A tyrosine on a β-strand sat at the heart of this site on a thioredoxin domain-containing protein, offering an antibody both its ring and its backbone. Around it lay a helix carrying aromatic residues and a loop bearing a lysine.

The target sequence: MKRKIAISLFLAAAFIGGCGQNKTVSQKKPAVQKDSQESKKPKCAVGYNFELTTVNGKKIKLSDFKGKVVVLQFFGTFCPTCRREIPVLNKLYEEYGGKVVVIGMNTDYEGNPPPALKQFVKEEGIKYPVVVTDQKTWMNYPGYFTGSDIIPQTFFIDKNGDVCYYGVGFAPGDEARYKAAIDKLLHG

The starting antibody Fv, with heavy and light variable domains: VH: QVQLVQSGAEVKETGESLNISCKVSGNSFTRYWISWVRQMPGNGLEWMGRILPAASATNYRPSFQGHVTISADKSTSTAYLQWRSLKASDTAMYYCARDRNEPGFGNFLDNALAIWGQGTMVTVSS VL: EIVMTQSPLTLPVTPGAPASISCRSSQSVRIGNGNIFVDWYLQKPGQSPQLLIYLTDDRFSGVPDRFSGSGSGTDFTLKISRVEAEDVGVYYCMQSGPISDFGQGTRLEIK

This is the structural model for those sequences.
């Protein structure tokens, strides 16, 4: 079950997106080791095309968002760090004119979203879609990319459905890091 | 410039506990994966596990799970490799290494170990 | 668990000659649909390892352009276009991922 053809196509696509980024607006200080790395489009992995139901009963697939940057946050309702991230994710969802979609991936529940999760969404003021994660989706995102059971975990998916960046946990300064990742994916 | 400075060589006996350290200079600690790598005398490199200090997230190679503990102290920018009870087979050089990613900005496919400590030789006699 | 197998284990090379080191993975795909990528390291005598190539074919900062990486699927290669005396040491491949695994190493020697 070898994916040699997919590897070739994937590597070629990553190579095409590897154009350098110019930072000429800043000071004359040499940007010696970082210019090519900061400008280069990252190598990305094909995102698993989940199909899950939102708290409002809408079925969504990752492929529904082709042409947009997608941010997935795996979270729990009893996770204080996850809740502190919500205002940042709301802001990211709203400030890009519909070019960025945020999806909350609940890990507490199984199956279709229960009324308790819908109530949580309302109480926390979550402005983006929320679904319940299944095991296959979990294994294809946190399981594959980090191997960690820690939440929150956040995944940054490009306009073609390929996963390019991640975060584990949430700390001060992450909003700026998230925006930098989104900006690279929007312009790449 | 980022440096990983490890604690000094250790000479221990079987059954003793041990904690070796890896101090990371600069602002390059909490949002980077720090790995531990073992090199037994005359042998190759073995990846043991890693920690992301900001989230206290760990991964272990299964053969090391339960034998060692990887931890971090964010206030001192120091990662640790710990044994509760050393075995003679723990005699080895131990390296810490940091990934090449920028802070707060990880690429899942890019876990390359860019910056290495000088190593800590651990000798365990029976 | 992905096993990385290197060949040859010892590689004697005439100064100025090319060298090629192979790394084969036991699987072409990790969990899910993700492909594997390989990193390459050099450990010079008495030194800590140093990164040469990451993500299969990207040269790390400061690494001479005589080093190049390639591969896909299960087969990966490090090439040195012209071996120099400073290139002596043990070369390791490692698959990129949250659970990593080094190959056995290839000792490059000047003959």
């Amino acid at each position: 079950m070898k994916r040699k053809i997919a590897i070739s196509l994937f590597l070629a696509a990553a190579f095409i997106g590897g154009c350098g980024q110019n930072k000429t607006v800043s000071q004359k200080k040499p940007a010696v080791q970082k210019d090519s790395q900061e400008s280069k489009k990252p190598k990305c992995a094909v995102g698993y095309n989940f199909e899950l139901t939102t708290v409002n009963g809408k079925k969504i697939k990752l492929s529904d968002f082709k042409g947009k940057v997608v941010v997935l946050q795996f979270f729990g309702t009893f996770c204080p760090t996850c809740r502190r991230e919500i205002p940042v994710l709301n802001k990211l969802y709203e400030e890009y004119g519909g070019k960025v979609v945020v999806i909350g991936m609940n890990t507490d529940y199984e199956g279709n979203p229960p009324p308790a999760l819908k109530q949580f969404v309302k109480e926390e003021g979550i402005k983006y879609p929320v679904v319940v994660t299944d095991q296959k989706t979990w294994m294809n995102y946190p399981g594959y990319f980090t191997g960690s059971d820690i939440i929150p975990q956040t995944f940054f998916i490009d306009k073609n459905g390929d996963v390019c960046y991640y975060g584990v946990g949430f700390a001060p300064g992450d909003e700026a890091r998230y925006k930098a990742a989104i900006d690279k994916l929007l312009h790449g | 410039q980022v440096q990983l400075v490890q604690s000094g060589a250790e000479v221990k006996e079987t059954g003793e506990s041990l904690n070796i350290s890896c101090k990371v200079s600069g602002n390059s600690f909490t949002r980077y994966w720090i790995s531990w790598v073992r090199q037994m005398p005359g042998n190759g490199l073995e990846w043991m596990g890693r920690i992301l200090p900001a989230a206290s997230a760990t991964n272990y190679r299964p053969s090391f799970q339960g034998h060692v503990t990887i931890s971090a102290d964010k206030s001192t920018s120091t990662a640790y490799l710990q044994w509760r009870s050393l075995k003679a087979s723990d005699t080895a050089m131990y390296y810490c290494a940091r990934d090449r990613n920028e802070p707060g900005f990880g690429n899942f496919l890019d876990n390359a170990l860019a910056i290495w400590g000088q190593g800590t030789m651990v000798t365990v006699s029976s | 668990e992905i096993v990385m197998t290197q060949s040859p284990l010892t590689l004697p090379v005439t100064p100025g000659a090319p060298a090629s080191i192979s790394c084969r993975s036991s699987q072409s795909v990790r969990i899910g649909n993700g492909n594997i990528f390989v990193d390459w390291y050099l450990q010079k005598p008495g030194q800590s390892p140093q990164l040469l190539i990451y993500l299969t074919d990207d040269r790390f900062s400061g690494v001479p352009d005589r080093f190049s990486g390639s591969g896909s699927g299960t087969d990966f290669t490090l090439k040195i276009s012209r071996v120099e005396a400073e290139d002596v040491g043990v070369y390791y491949c490692m698959q990129s991922g949250p659970i990593s695994d080094f190959g056995q190493g290839t000792r490059l020697e000047i003959k």

Nothing was measured at the bench, so all structures and binding outcomes here are computed predictions. Numbering runs sequentially along each chain, not by an antibody scheme.

At the start, heavy CDR-H3 lay along the strand holding that tyrosine, target Tyr166. CDR-H2 reached target Thr146 and Val168, while the light chain met target Lys43 and Tyr144. Each design was built on the best one so far, the baseline.

The first design paired light Arg30Leu in CDR-L1, where arginine grazed target Tyr144, with light Tyr54Thr, at a framework position lacking steady contact. It was flagged as probably indistinguishable from the baseline and set aside. Leu30 rested against the target's tyrosine ring, a reasonable hydrophobic match that brought the pair no net gain.

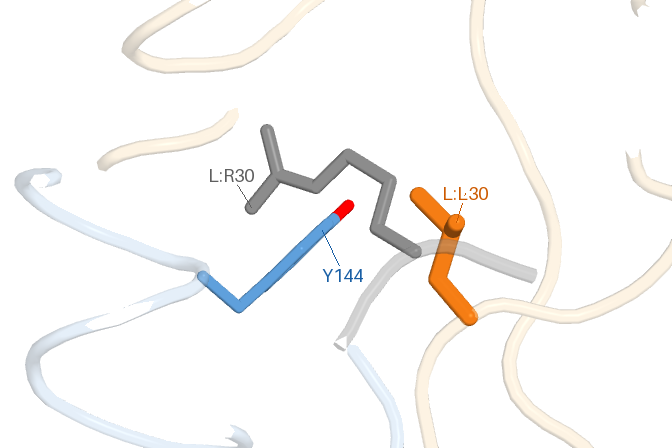
Light Arg30Leu beside target Tyr144, with the old side chain gray, the new one orange and the target blue. The close-ups each come from a single predicted structure, whose polar contacts are dashed; the text goes by what most predictions agree on, which may be fewer bonds.

Next came heavy Asn59Gly, Gly106Ser and Phe108His. Asn59 had hydrogen-bonded to the backbone of target Thr146 and Gly147, Gly106 had paired backbones with target Tyr166, and Phe108 had covered a hydrophobic patch including target Phe145 and Val163. In this variant, predicted recognition was intact but no better, so the baseline stayed. The bonds from heavy 59 and 106 disappeared, while His108 made a backbone bond with target Cys164, perhaps in compensation.

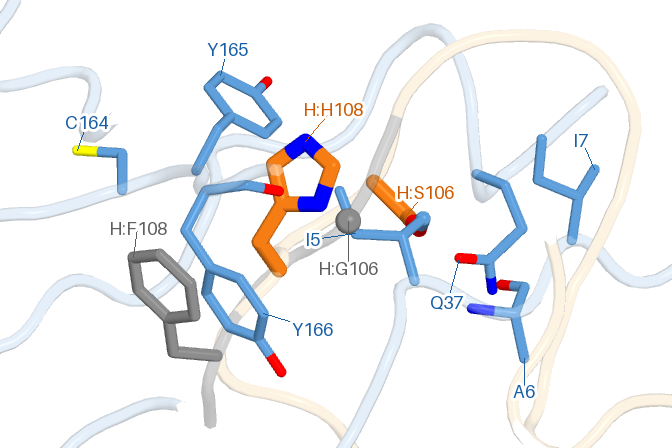
Heavy Phe108His and Gly106Ser, with target residues including Cys164, Tyr165 and Tyr166.

Light Gly32Ser altered a CDR-L1 glycine that brushed target Asn140. The computed verdict was unchanged binding, and glycine remained. Serine hydrogen-bonded to that asparagine, but such a bond may only replace one with water.

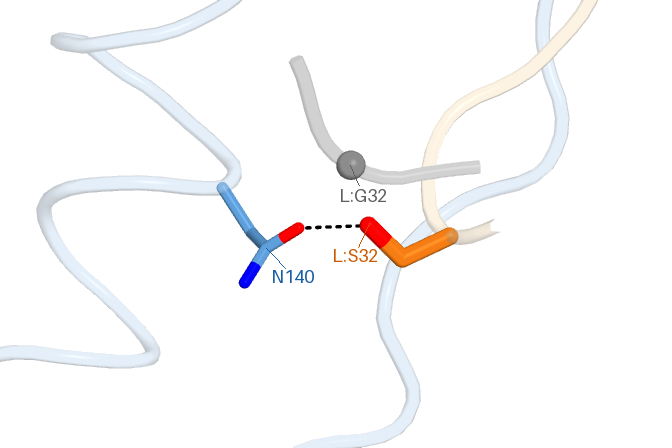
Light Gly32Ser beside target Asn140.

Heavy Leu52Ala shortened a CDR-H2 side chain that leaned on target Val168. For this variant, the interface was predicted to bind far worse, and leucine stayed. No reliable pose emerged to inspect, but alanine was plausibly too short to maintain the hydrophobic contact.

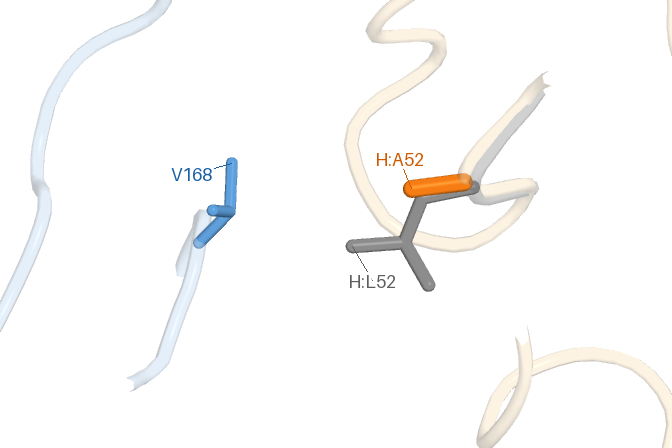
Heavy Leu52Ala laid onto the baseline pose, beside target Val168.

Heavy Gly104Ala added a methyl group where CDR-H3 skimmed target Arg177. Binding was flagged as probably level with the baseline, which stood. Alanine only grazed target Tyr166 and Gly167, and some packing elsewhere slipped, apparently at little cost.

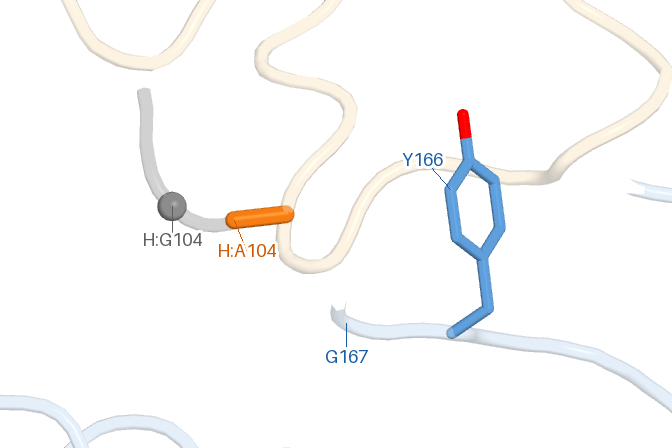
Heavy Gly104Ala near target Tyr166 and Gly167.

Light Ile31His replaced a CDR-L1 residue nestled against Met139 and Tyr144 of the target helix. Modelled recognition held steady, and the substitution was not kept. Histidine retained only the tyrosine contact, while heavy Asn107 gained packing on target Tyr165, possibly evening the balance.

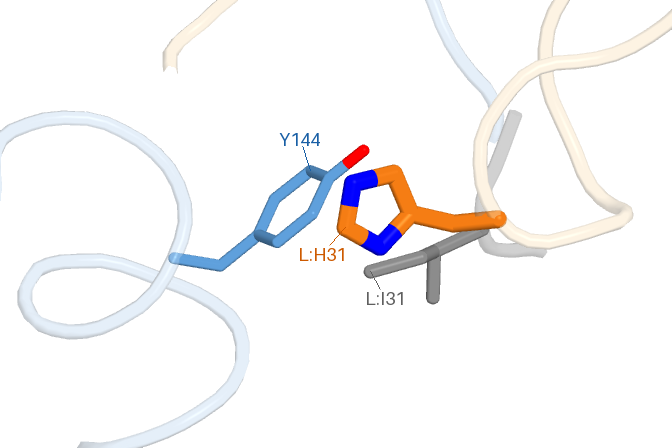
Light Ile31His beside target Tyr144.

Heavy Trp33Leu, Leu52Trp and Asn59His came together. Trp33 had hydrogen-bonded to target Tyr166, Leu52 had touched target Val168, and Asn59 had held the backbone of target Thr146 and Gly147. The predicted verdict was greatly reduced binding, and all three were dropped. With no trustworthy pose, the cause stayed uncertain, though crowding by tryptophan or lost hydrogen bonds could have contributed.

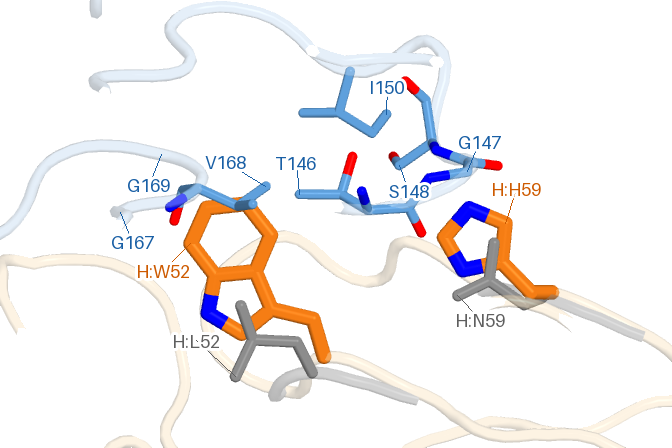
Heavy Leu52Trp and Asn59His laid onto the baseline pose, near target Thr146, Gly147 and Val168.

Heavy Ala55Val enlarged another CDR-H2 residue touching target Val168. This interface was predicted to bind better, and the design became the baseline. In a shifted pose, valine reached target Ile150. Its extra hydrophobic surface likely outweighed the loss of heavy Asn107's bond to target Lys43 and heavy Phe108's contact with target Val163.

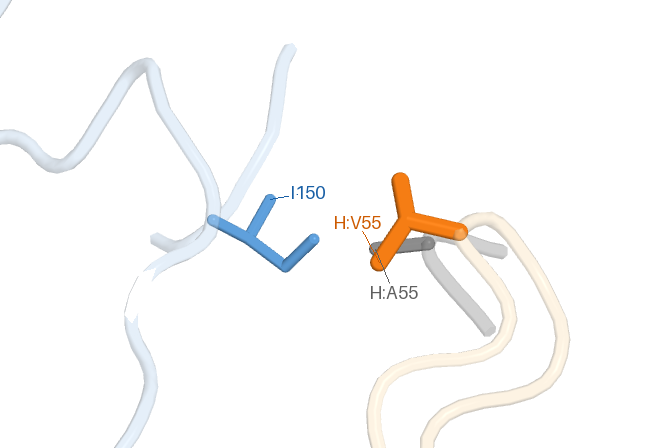
Heavy Ala55Val beside target Ile150.

The next design combined heavy Phe29Ser in CDR-H1 with light Asn35Lys in CDR-L1. The phenylalanine had no lasting target contact, and the asparagine by now only brushed target Tyr144. The pair was flagged as probably tighter than the baseline, and both were carried forward. Neither new residue held the target steadily, so their contacts did not explain the gain, although heavy Pro103 settled against target Arg177.

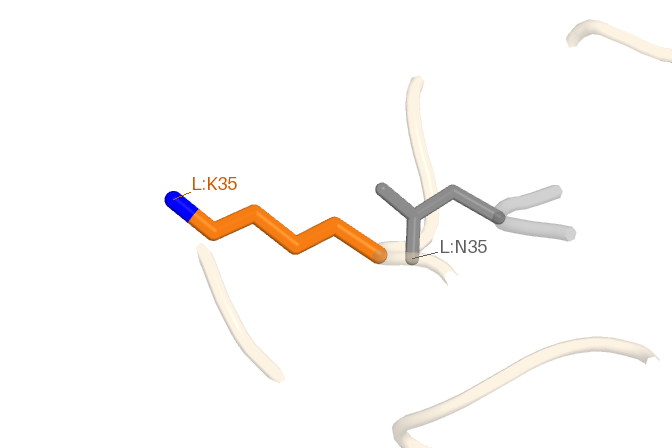
Light Asn35Lys, with no target residue close enough to draw.

Heavy Asn59Leu was then tried with light Gly32Met and Tyr54Leu. Asn59 had bonded to the backbone of target Thr146, while the light residues had grazed target Val46 and Gln37, respectively. In this variant, predicted recognition was poorer, and the baseline stood. Met32 lay against target Asn140, but Leu59 could not make the side-chain hydrogen bond, and heavy Phe108 lost its backbone pairing with target Cys164. Since glycine at heavy 59 had been tolerated in another combination, the losses may have mattered collectively.

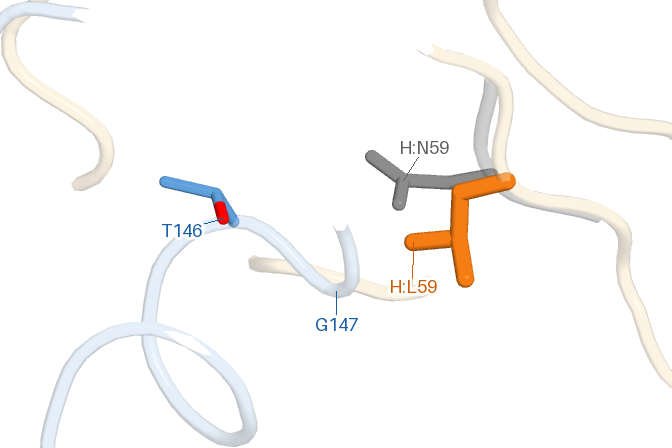
Heavy Asn59Leu near target Thr146 and Gly147.

Heavy Pro103Gly, Asn107Gly and Phe108Val trimmed CDR-H3. Pro103 had rested on target Arg177, Asn107 had bonded to the backbone of target Lys43, and Phe108 had spanned the patch around target Phe145 and Cys164. The computed verdict was improved binding, and all three entered the baseline. The new glycines made only glancing contact, while Val108 kept the Cys164 backbone bond and much of the packing. Heavy Gly104 switched its backbone bond from target Val168 to Tyr166, and heavy Trp33 regained its bond to that tyrosine. A slimmer, more flexible loop may have fitted the strand better.

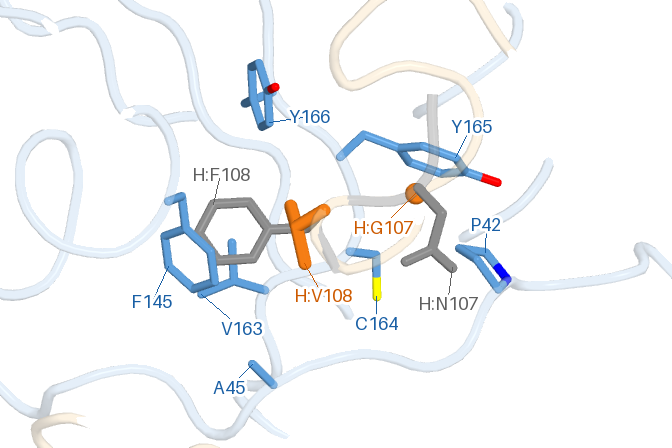
Heavy Phe108Val and Asn107Gly, with target Pro42, Ala45, Phe145 and Val163 through Tyr166.

Heavy Gly107Ser and Leu109Ile followed. The glycine had skimmed target Pro42, Cys164 and Tyr165, and the leucine had covered target Lys43 and Ala45. This interface was expected to bind no differently, so neither was kept. Serine bonded to the backbone of target Lys43, but isoleucine missed Ala45, perhaps an even trade.

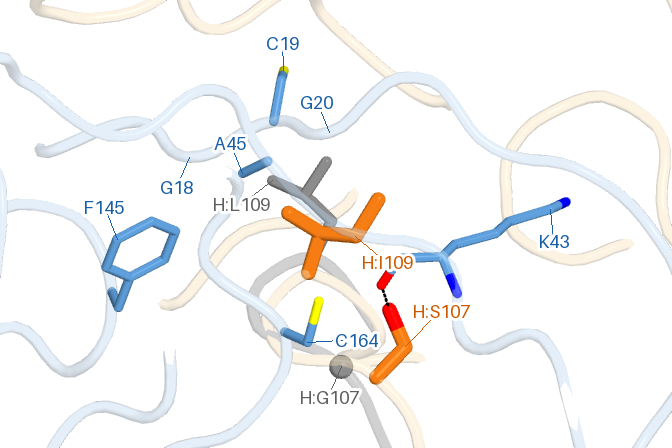
Heavy Leu109Ile and Gly107Ser, with target residues including Lys43, Ala45 and Cys164.

Heavy Arg50Asp and light Asp58Tyr changed two charged residues. The arginine had hydrogen-bonded to the backbone of target Thr146, and the aspartate had formed a salt bridge with target Lys43. The design was flagged as probably far looser than the baseline and discarded. The antibody took a different pose, with Asp50 out of steady contact and Tyr58 against target Gln37 and Lys43. Aspartate cannot donate to a backbone carbonyl and tyrosine carries no charge, so either substitution could have been responsible.

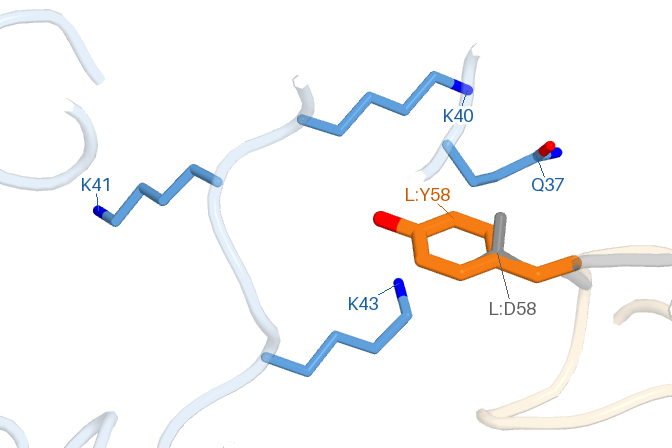
Light Asp58Tyr with target Gln37, Lys40, Lys41 and Lys43.

Heavy Asp99Pro and light Asp57Gly removed two aspartates, the first in CDR-H3 without steady target contact, the second in CDR-L2 and salt-bridged to target Lys43. In this variant, predicted recognition was better, and both joined the baseline. Neither new residue engaged the target, but heavy Arg31 gained packing on target Arg177, and light Ile31 on target Met139 and Gly143. Proline may have steadied its loop, while light Asp58 still balanced the lysine's charge.

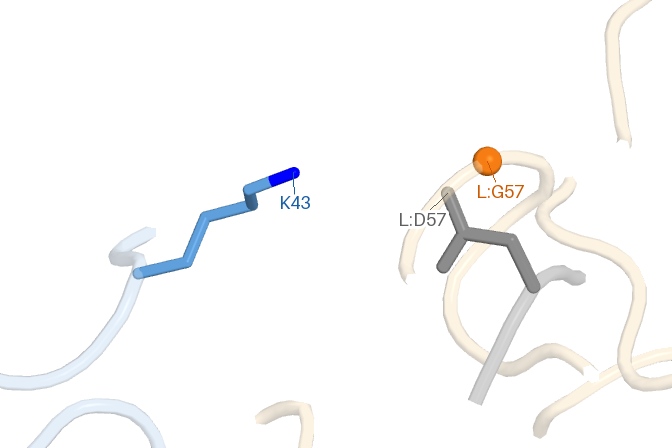
Light Asp57Gly near target Lys43.

Heavy Asn101Arg and Val108Phe returned to CDR-H3, where the asparagine had no stable contact and the valine lay along target Val163 through Tyr166. The predicted verdict was unchanged binding, and the baseline remained. Arg101 bonded to the backbone of target Asp35, while Phe108 left the strand for target Cys44, Ala45, Tyr144 and Phe145. These contacts may have offset the lost strand pairing.

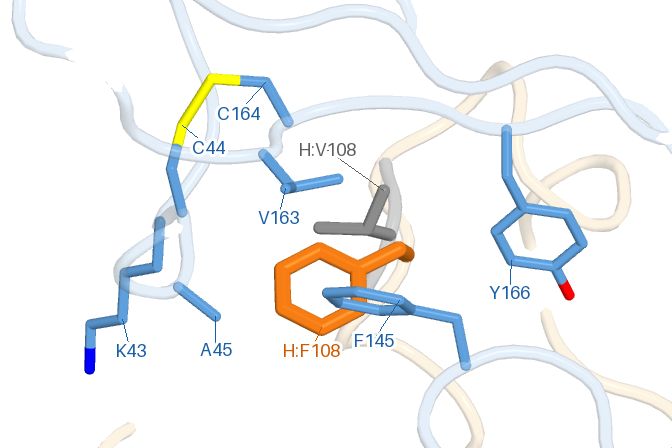
Heavy Val108Phe, with target residues including Cys44, Ala45, Phe145 and Cys164.

The best design overall carried heavy Phe29Ser, Ala55Val, Asp99Pro, Pro103Gly, Asn107Gly and Phe108Val, plus light Asn35Lys and Asp57Gly. It was predicted to bind far better than the start, with a confidently modelled interface.

Its sequence: VH: QVQLVQSGAEVKETGESLNISCKVSGNSSTRYWISWVRQMPGNGLEWMGRILPAVSATNYRPSFQGHVTISADKSTSTAYLQWRSLKASDTAMYYCARPRNEGGFGGVLDNALAIWGQGTMVTVSS VL: EIVMTQSPLTLPVTPGAPASISCRSSQSVRIGNGKIFVDWYLQKPGQSPQLLIYLTGDRFSGVPDRFSGSGSGTDFTLKISRVEAEDVGVYYCMQSGPISDFGQGTRLEIK

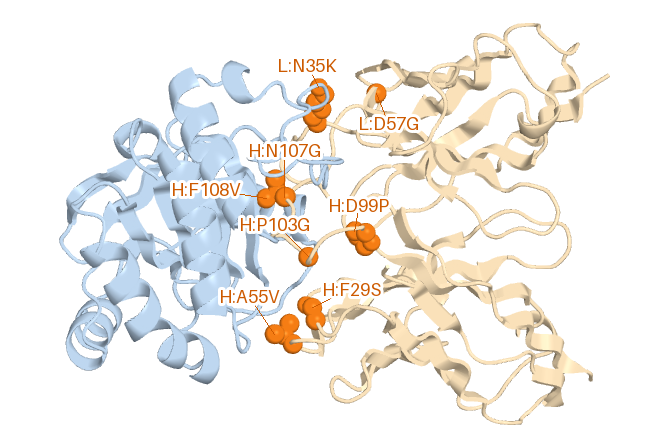
The whole final complex, with the target pale blue, the antibody pale orange and side chains that differ from the start as orange spheres.

The predictions favored a CDR-H3 that paired backbones with the target strand, heavy Gly104 with Tyr166 and heavy Val108 with Cys164, supported by heavy Trp33's bond to the tyrosine. Glycines at heavy 103 and 107 with valine at 108 helped as a set. Near target Val168, they favored medium-sized hydrophobic residues, leucine at heavy 52 and valine at heavy 55, the only preferences isolated by single substitutions.

With less certainty, they favored hydrogen-bond donors at heavy 50 and 59 for the backbone of target Thr146 and Gly147, and an acid at light 58 for target Lys43. They argued against shrinking heavy Leu52, replacing it with tryptophan while altering its neighbors, or giving up heavy Arg50 and light Asp58 together. Simply adding a hydrogen bond or a hydrophobic contact in CDR-L1 earned no predicted gain.